# Designing a minibinder for a winged helix-turn-helix regulator

Oily side chains gain by being buried, while charged ones pay for leaving water unless they find a partner. A binder for this winged helix-turn-helix transcriptional regulator from Eubacteriales has to manage both, because the site is a largely helical surface where aromatic and aliphatic groups lie among acids and a lysine.

The target sequence, which may be one domain of the protein: MVIIYHLSESHVLRFSELKRKMPQITEANLTKELRTLEAYGLIHWEVYREVPPRVEYSLTSIGTKFIPVLEAFETWALEYEAAQIESQS

The starting 88-residue minibinder: HNGMSLEERARRRAINMFGDVMILYAEEEFERKVAEGVSESEGLAVLEETKRRIREGAKVAKSVDALAEVVKEAFKIFYREMLELLLQ

Here is the predicted structure of the unmutated complex.
């Protein structure tokens, strides 16, 4: 989950800043990920009532606590992938 | 309520959250595999099967640990098939 890592590193990001950090993701998929993470309470977003409106994303406390879970899975996945490549002749 | 305790509802929500987050992870991994040279159309079939396995597992899992085993198996298949596609 690249969004969670970017928000951990930068603390607060706007949609355009996340899109710039994740250039391969479509805007539709970025919106879907943000909505899913917010719906489960892993991120928070805030609307600032200016013209045009500014929306900012940040991790919640439980979102921050989810980072070690993702890191453990990524470590496992990298090791598994490396083992698959090693087994090819 | 539908007869579920507060704890059972919280457990169901945690299971569903883990499943949905891991589906998002699979979508990100798919994009990376396509960028590495996997055919988009063939890789998409692998991704959709991976998502289906995780969704079906989430519906029946009784704990996050149980779903985690389903997720690991789904990703083992995902990485194996993506590698096969890349090497052909």
């Amino acid at each position: 989950m690249v969004i969670i890592y970017h928000l951990s590193e930068s603390h607060v990001l706007r949609f355009s800043e996340l899109k710039r950090k994740m250039p391969q993701i479509t805007e539709a998929n970025l919106t879907k990920e943000l909505r899913t993470l917010e719906a489960y309470g892993l991120i928070h977003w805030e609307v600032y009532r200016e013209v045009p409106p500014r929306v900012e994303y940040s991790l919640t406390s439980i979102g921050t606590k989810f980072i070690p879970v993702l890191e453990a899975f990524e470590t496992w996945a990298l090791e598994y992938e490396a083992a698959q490549i090693e087994s090819q002749s | 309520h539908n007869g579920m305790s507060l704890e059972e509802r919280a457990r169901r929500r945690a299971i569903n959250m883990f499943g949905d987050v891991m589906i998002l992870y699979a979508e990100e991994e798919f994009e990376r595999k396509v960028a590495e040279g996997v055919s988009e159309s063939e890789g998409l079939a692998v991704l959709e099967e991976t998502k289906r396995r995780i969704r079906e597992g989430a519906k029946v899992a009784k704990s996050v640990d149980a779903l985690a085993e389903v997720v690991k198996e789904a990703f083992k298949i995902f990485y194996r098939e993506m590698l096969e596609l890349l090497l052909q």

Every structure and binding outcome here is a computed prediction, and nothing is measured. The binder meets the site mainly with helices 1 and 3. Each candidate is built from, and compared with, the reference, meaning the best design so far. Residues belong to the binder unless marked as the target's.

## 1. R13Y/M17R/E28S/F75Y

R13 and M17 lie against target Y40, E28 hydrogen-bonds to the backbone of target V2, and F75 meets target F73 and W76. Is replacing them a help, a hindrance, or neither?

A large predicted hindrance, with no reliable complex to inspect. Putting a charge at M17, which also touches target L42 and F66, is one plausible cause.

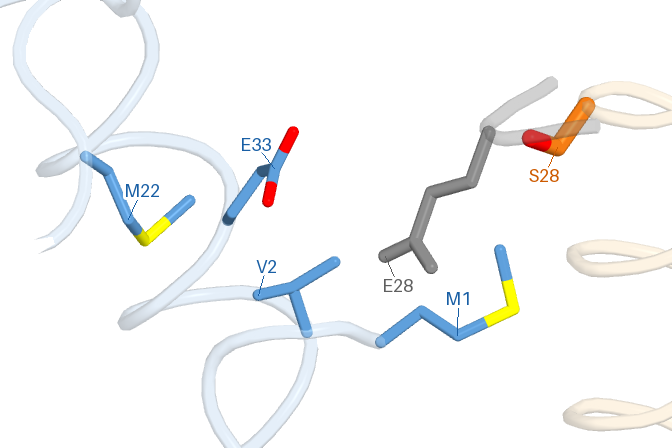
E28S near target M1, V2 and E33, with the old side chain gray, the new one orange and target residues blue. These views use one predicted model apiece and draw its polar contacts as dashes; a bond that most other predictions lack is treated as absent in the text.

## 2. R13E/M22Y/L24A/F75R

Besides R13 and F75, this changes M22, which touches target F73, and L24, which covers target M1, E33 and T36. Does the candidate outperform the reference?

No, it is predicted to fall far short, and its placement is uncertain. Alanine removes packing surface and arginine brings charge to an aromatic patch, either of which could be costly.

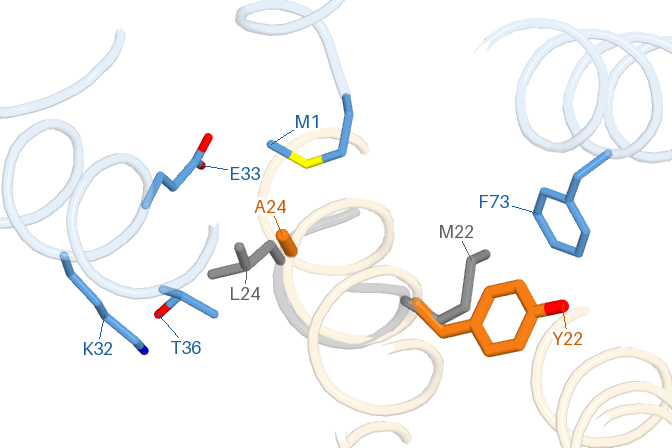
L24A and M22Y laid onto the earlier design's pose, with target M1, T36 and F73.

## 3. L24E/Y25R/E28M/F75L

L24 and E28 both touch target M1, while Y25 and F75 share target F73. Is the binder improved by these substitutions?

It appears not; predicted binding worsens sharply, leaving no trustworthy pose. An acid at 24 may repel target E33, and two aromatic rings disappear at once.

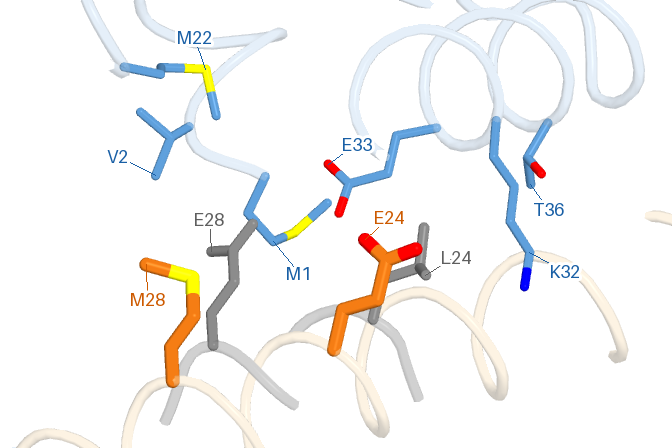
L24E and E28M near target M1, V2, K32 and E33.

## 4. F18Y/D20L/Y25H

F18 rests on target F66, D20 hydrogen-bonds to target Y40, and Y25 touches target F73. What is the verdict: help, hindrance, or neither?

A hindrance, by prediction. Y18 adds target V69, H25 hydrogen-bonds to the backbone of target M1, and L20 touches target T36 and Y40. But leucine cannot make aspartate's hydrogen bond, and R13 lets go of target A39 and Y40. Those losses may outweigh the new contacts.

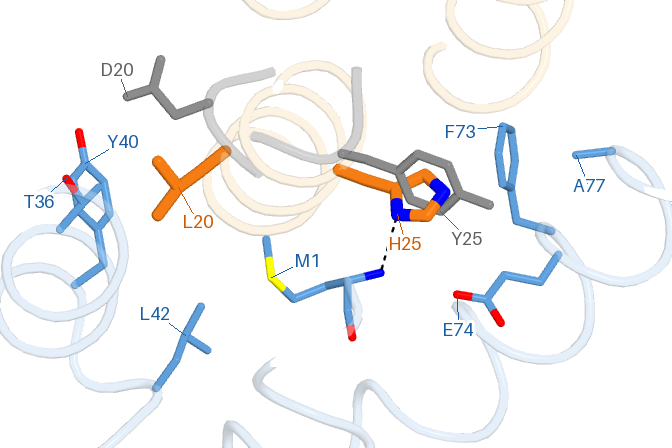
Y25H and D20L with target M1, T36, Y40 and F73.

## 5. V21P/E27N/V71L

V21 contacts target F66, E27 forms a salt bridge with target K32, and V71 meets target F73. Does this candidate bind better than the reference?

No, it does far worse in the model, which finds no dependable arrangement. Proline lacks the backbone NH that a helix needs, so distortion of helix 1 is a likely contributor.

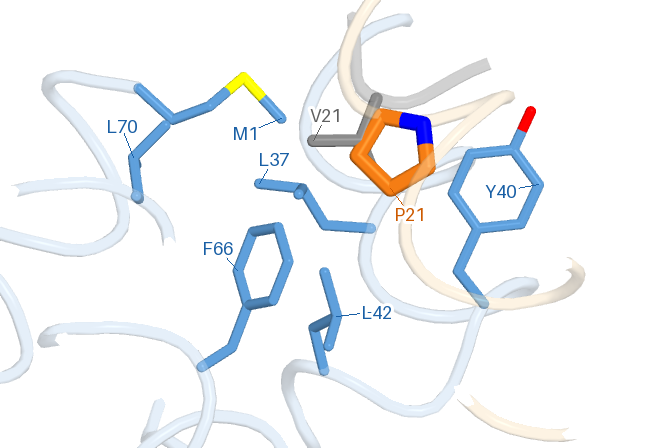
V21P near target L37, L42, F66 and L70.

## 6. Y25L/K76V

Y25 leans on target F73, and K76 lies along target W76 and Y80. Does swapping both for aliphatic residues improve the binder?

Apparently not; predicted binding drops steeply. Both replacements keep the same partners, and only M22 loses its contact with target F73. Shorter side chains may cover these rings less well, but the contacts hardly explain so large a fall.

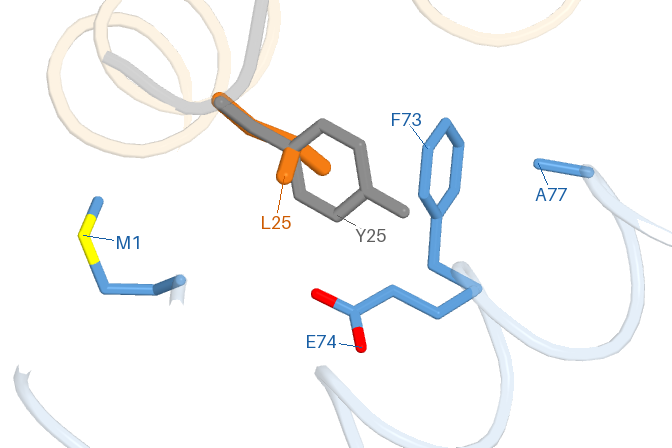
Y25L with target M1, F73, E74 and A77.

## 7. F18Y/S39D/K72E

F18 touches target F66, K72 touches target W76, and S39 sits in a loop without a steady partner. Do these substitutions help, hinder, or do neither?

They help in the prediction, and all three enter the reference. Their own contacts are unchanged. E36 no longer sits close to target E81, perhaps easing repulsion, while L83 loses target I85. The source of the gain is unclear.

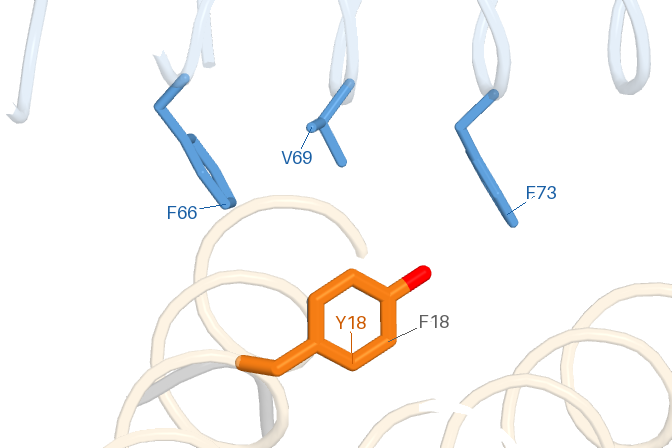
F18Y beside target F66, V69 and F73.

## 8. Y18F/E28T/F75A/Y79H

Y18 touches target F66, and E28 now hydrogen-bonds to the backbone of target M1. F75 and Y79 span target F73, W76, A77, Y80 and E81. Does this candidate outperform the reference?

No, it underperforms badly in the prediction and has no credible pose. Alanine at 75 plausibly leaves a hole, though all four positions shrink together.

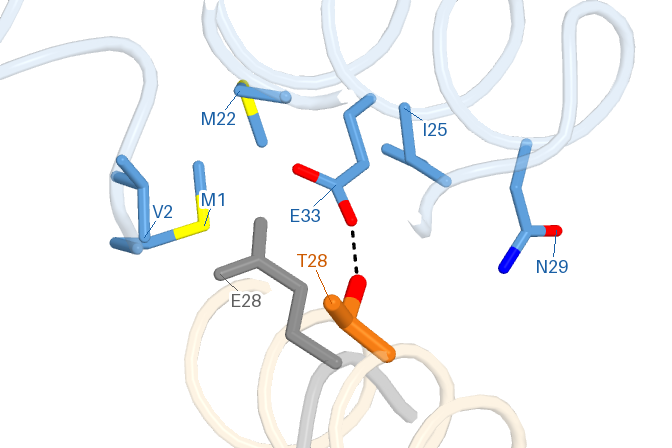
E28T near target M1, V2, I25 and E33.

## 9. D20M/E27Q

D20 hydrogen-bonds to target Y40, and E27 pairs with target K32. Is the binder improved by neutralizing both acids?

It appears not; modelled binding worsens. M20 touches target T36 and Y40 without the hydrogen bond, Q27 finds no lasting partner, and R13 loses its bond to target A39. As in candidate 4, extra nonpolar contact seems a poor trade for paired polar groups.

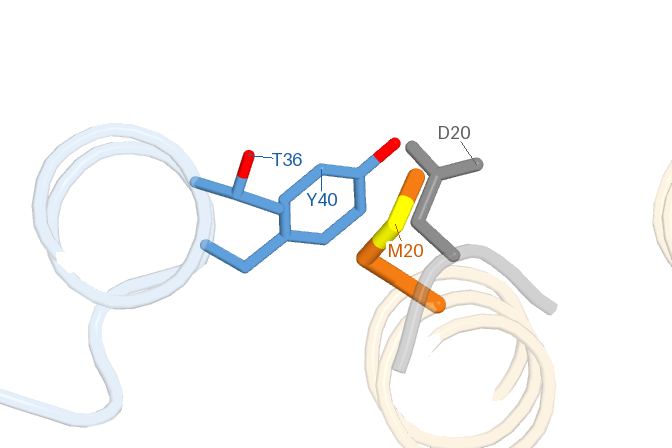
D20M with target T36 and Y40.

## 10. F75I/K76L/Y79I

These three helix 3 residues cover the target's F73, W76 and Y80. Would an all-aliphatic set be a help, a hindrance, or neither?

A severe hindrance, the prediction says, with no well-defined complex. Hydrophobicity alone seems insufficient. Branched side chains may fit this surface less well than flat rings, and isoleucine is less comfortable in a helix.

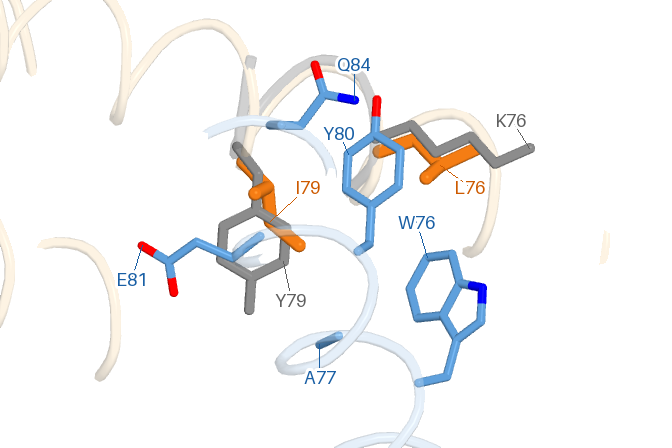
Y79I and K76L facing target W76, A77, Y80 and E81.

## 11. E31L/A68M

Neither E31 in helix 1 nor A68 in helix 3 contacts the target consistently. Does this candidate outdo the reference?

Yes, it is predicted to bind better, and both substitutions are carried forward. L31 reaches target Q24 and I25, and the backbone of N16 gains a hydrogen bond to target Y40. Leucine plausibly extends the nonpolar interface. M68 has no steady partner, but could contribute through the binder's fold.

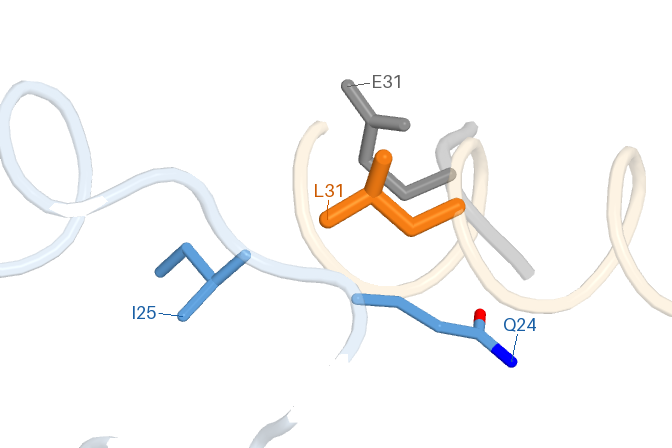
E31L beside target Q24 and I25.

## 12. E7A/R13F/E72K/Y79F

E7 has no steady target contact. R13 hydrogen-bonds to the backbone of target A39, E72 bonds to target W76, and Y79 lies on target A77, Y80 and E81. Is this combination an improvement?

It appears not; predicted binding barely changes, so the reference stands. F13, K72 and F79 keep their packing. Both hydrogen bonds vanish, as does the salt bridge from R32 to target E81, suggesting that none is essential.

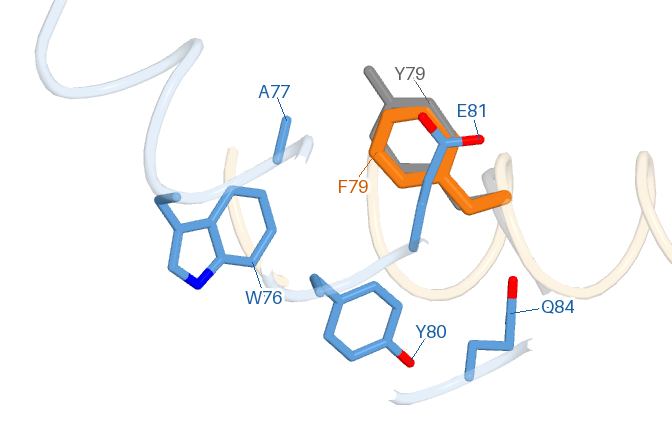
Y79F with target A77, Y80 and E81.

## 13. Y25V/E28R/A35N

Y25 touches target M1 and F73, E28 bonds to the backbone of target V2 despite nearby target E33, and A35 has no regular partner. Help, hindrance, or neither?

A predicted hindrance. R28 meets target I25 and E33, and N35 hydrogen-bonds to target Q24. However, V25 no longer reaches target M1, and the bond to target V2 is gone. Holding the target's N-terminus may matter more than removing the like-charge pairing.

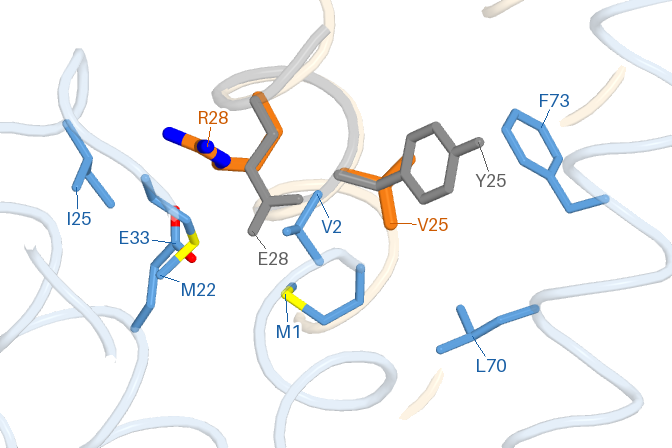
E28R and Y25V near target M1, V2, E33 and F73.

## 14. N16W/Y25F/R80G

The backbone of N16 bonds to target Y40, Y25 contacts target M1 and F73, and R80 grazes target Q84. Does this candidate beat the reference?

No, its computed binding is weaker. W16 only brushes target Y40, F25 trades target M1 for target E74, and the backbone of G80 bonds to target Q84. The missing tyrosine hydroxyl could matter, as could helix-weakening glycine.

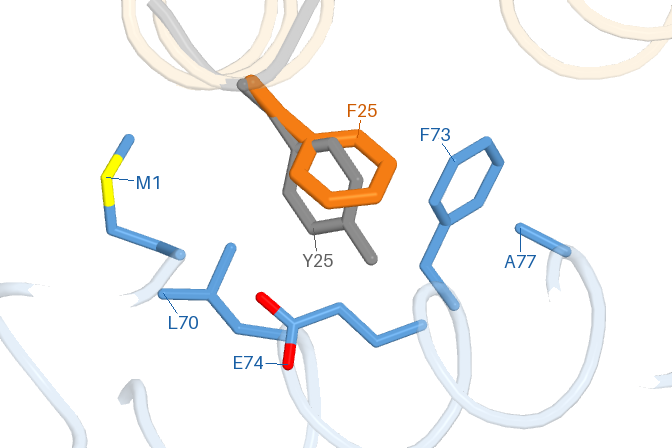
Y25F with target M1, F73 and E74.

## 15. R13N/Y79F

R13 holds the backbone of target A39 and touches target Y40, while Y79 meets target A77, Y80 and E81. Is the binder improved by this pair?

It seems not; the prediction stays about level, and neither is adopted. N13 retains target Y40 and F79 keeps all three partners. R32 again loses its salt bridge. Neither arginine at 13 nor the hydroxyl at 79 appears necessary.

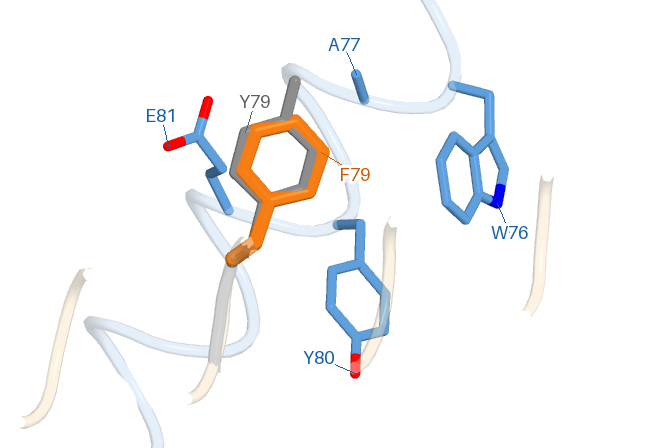
Y79F near target W76, A77, Y80 and E81.

## 16. V21I/V70A/F78Y/Y79F

V21 rests on target F66 and Y79 on target A77, Y80 and E81, while V70 and F78 make no steady target contact. Is this set a help, a hindrance, or neither?

A predicted help, and all four join the reference. I21 touches target L42 as well as F66, though Y18 loses the latter and R32 loses its salt bridge. Isoleucine's extra carbon may fill the space better. F79 keeps its partners, and indirect effects from A70 or Y78 remain possible.

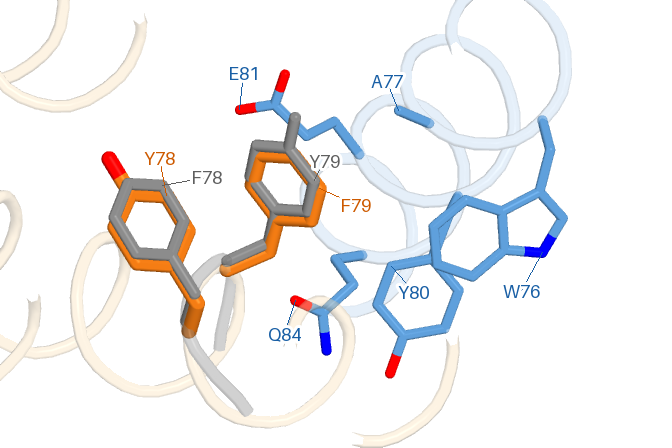
Y79F and F78Y with target W76, A77, Y80 and E81.

## 17. E28L/K33R/R80K

E28 bonds to the backbone of target V2, K33 pairs with target E81, and the backbone of R80 bonds to target Q84. Does this candidate outperform the reference?

No, it is predicted to be much weaker. R33 preserves the salt bridge, but K80 only skims target Q84. L28 touches target V2, M22 and I25, giving up target M1 and the hydrogen bond. Losing that polar anchor is a likely cause, consistent with every other candidate that replaces E28.

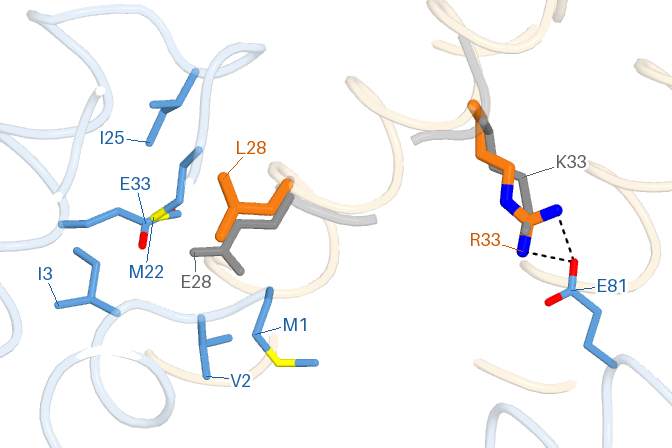
E28L and K33R with target V2, M22, I25 and E81.

## 18. I21M/M22R/L31W/L87S

I21 meets target L42 and F66, M22 meets target F73, L31 covers target Q24 and I25, and L87 touches target Q88. Do these substitutions improve the binder?

It appears not; predicted binding falls heavily, and no convincing pose emerges. Arginine at 22 may bury an unpaired charge, and tryptophan may crowd position 31.

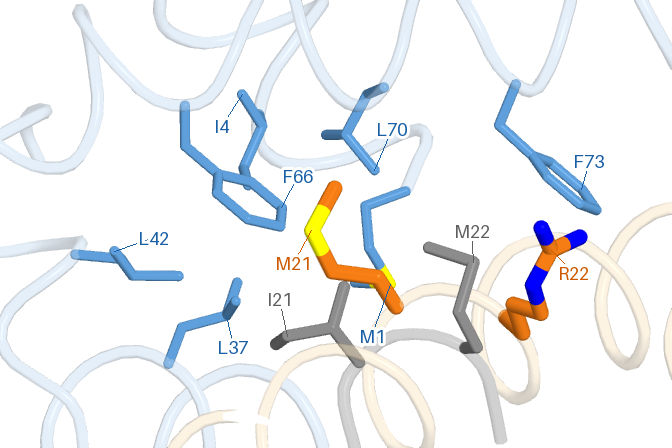
I21M and M22R laid onto the earlier design's pose, with target L42, F66 and F73.

## 19. E72T/F79Y

E72 lies against target W76, and F79 against target A77, Y80 and E81. Is this pair a help, a hindrance, or neither?

Neither, really, in the prediction, so the reference is kept. Both replacements retain their partners, suggesting that position 72 is tolerant and that either ring serves at 79.

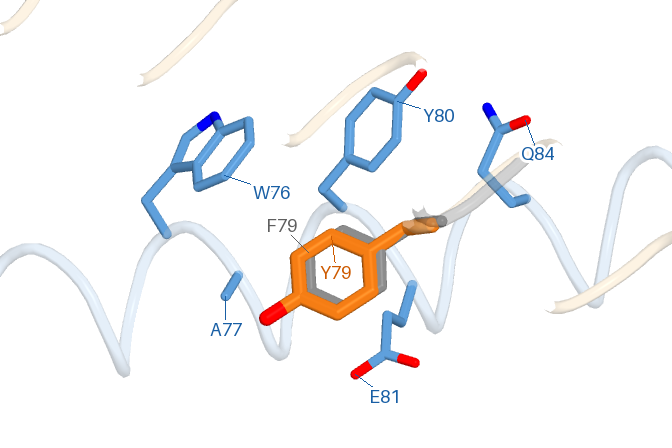
F79Y with target A77, Y80 and E81.

## What this target wants

The best design is candidate 16, which carries F18Y/V21I/E31L/S39D/A68M/V70A/K72E/F78Y/Y79F. It is predicted to bind far better than the start, with a confidently modelled interface.

Its sequence: HNGMSLEERARRRAINMYGDIMILYAEEEFLRKVAEGVDESEGLAVLEETKRRIREGAKVAKSVDALMEAVEEAFKIYFREMLELLLQ

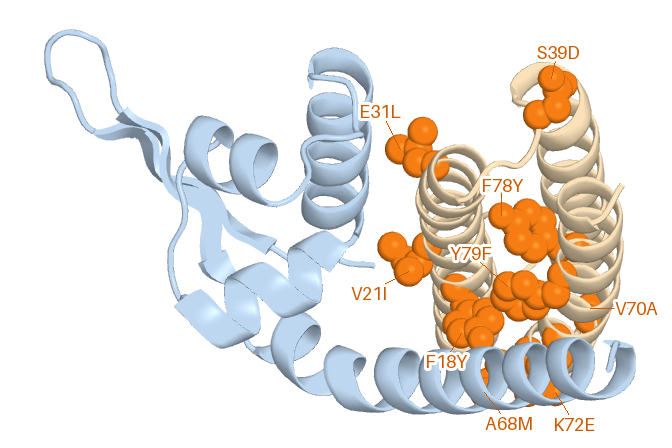
The final complex, with the target pale blue, the binder pale orange and side chains that differ from the start as orange spheres.

Because substitutions come in groups, preferences at single positions are inferences. The predictions favor a nonpolar core on helix 1: M17 and I21 against target L42 and F66, M22 and Y25 against target F73, and L24 over target M1 and T36. L31 extends this to target Q24 and I25. On helix 3, they favor F75 against target F73 and W76, the long K76 along target W76 and Y80, and phenylalanine or tyrosine at 79.

Around that core, they favor specific polar partners: D20 for target Y40, E27 for target K32, and E28 for the target's N-terminal backbone, even with target E33 nearby. Positions 13 and 72 appear more forgiving.

The predictions argue against charges in the core, proline in helix 1, and trading paired acids for oily side chains. Every candidate that replaces Y25, E28 or F75 is predicted to bind worse, so those are best left in place.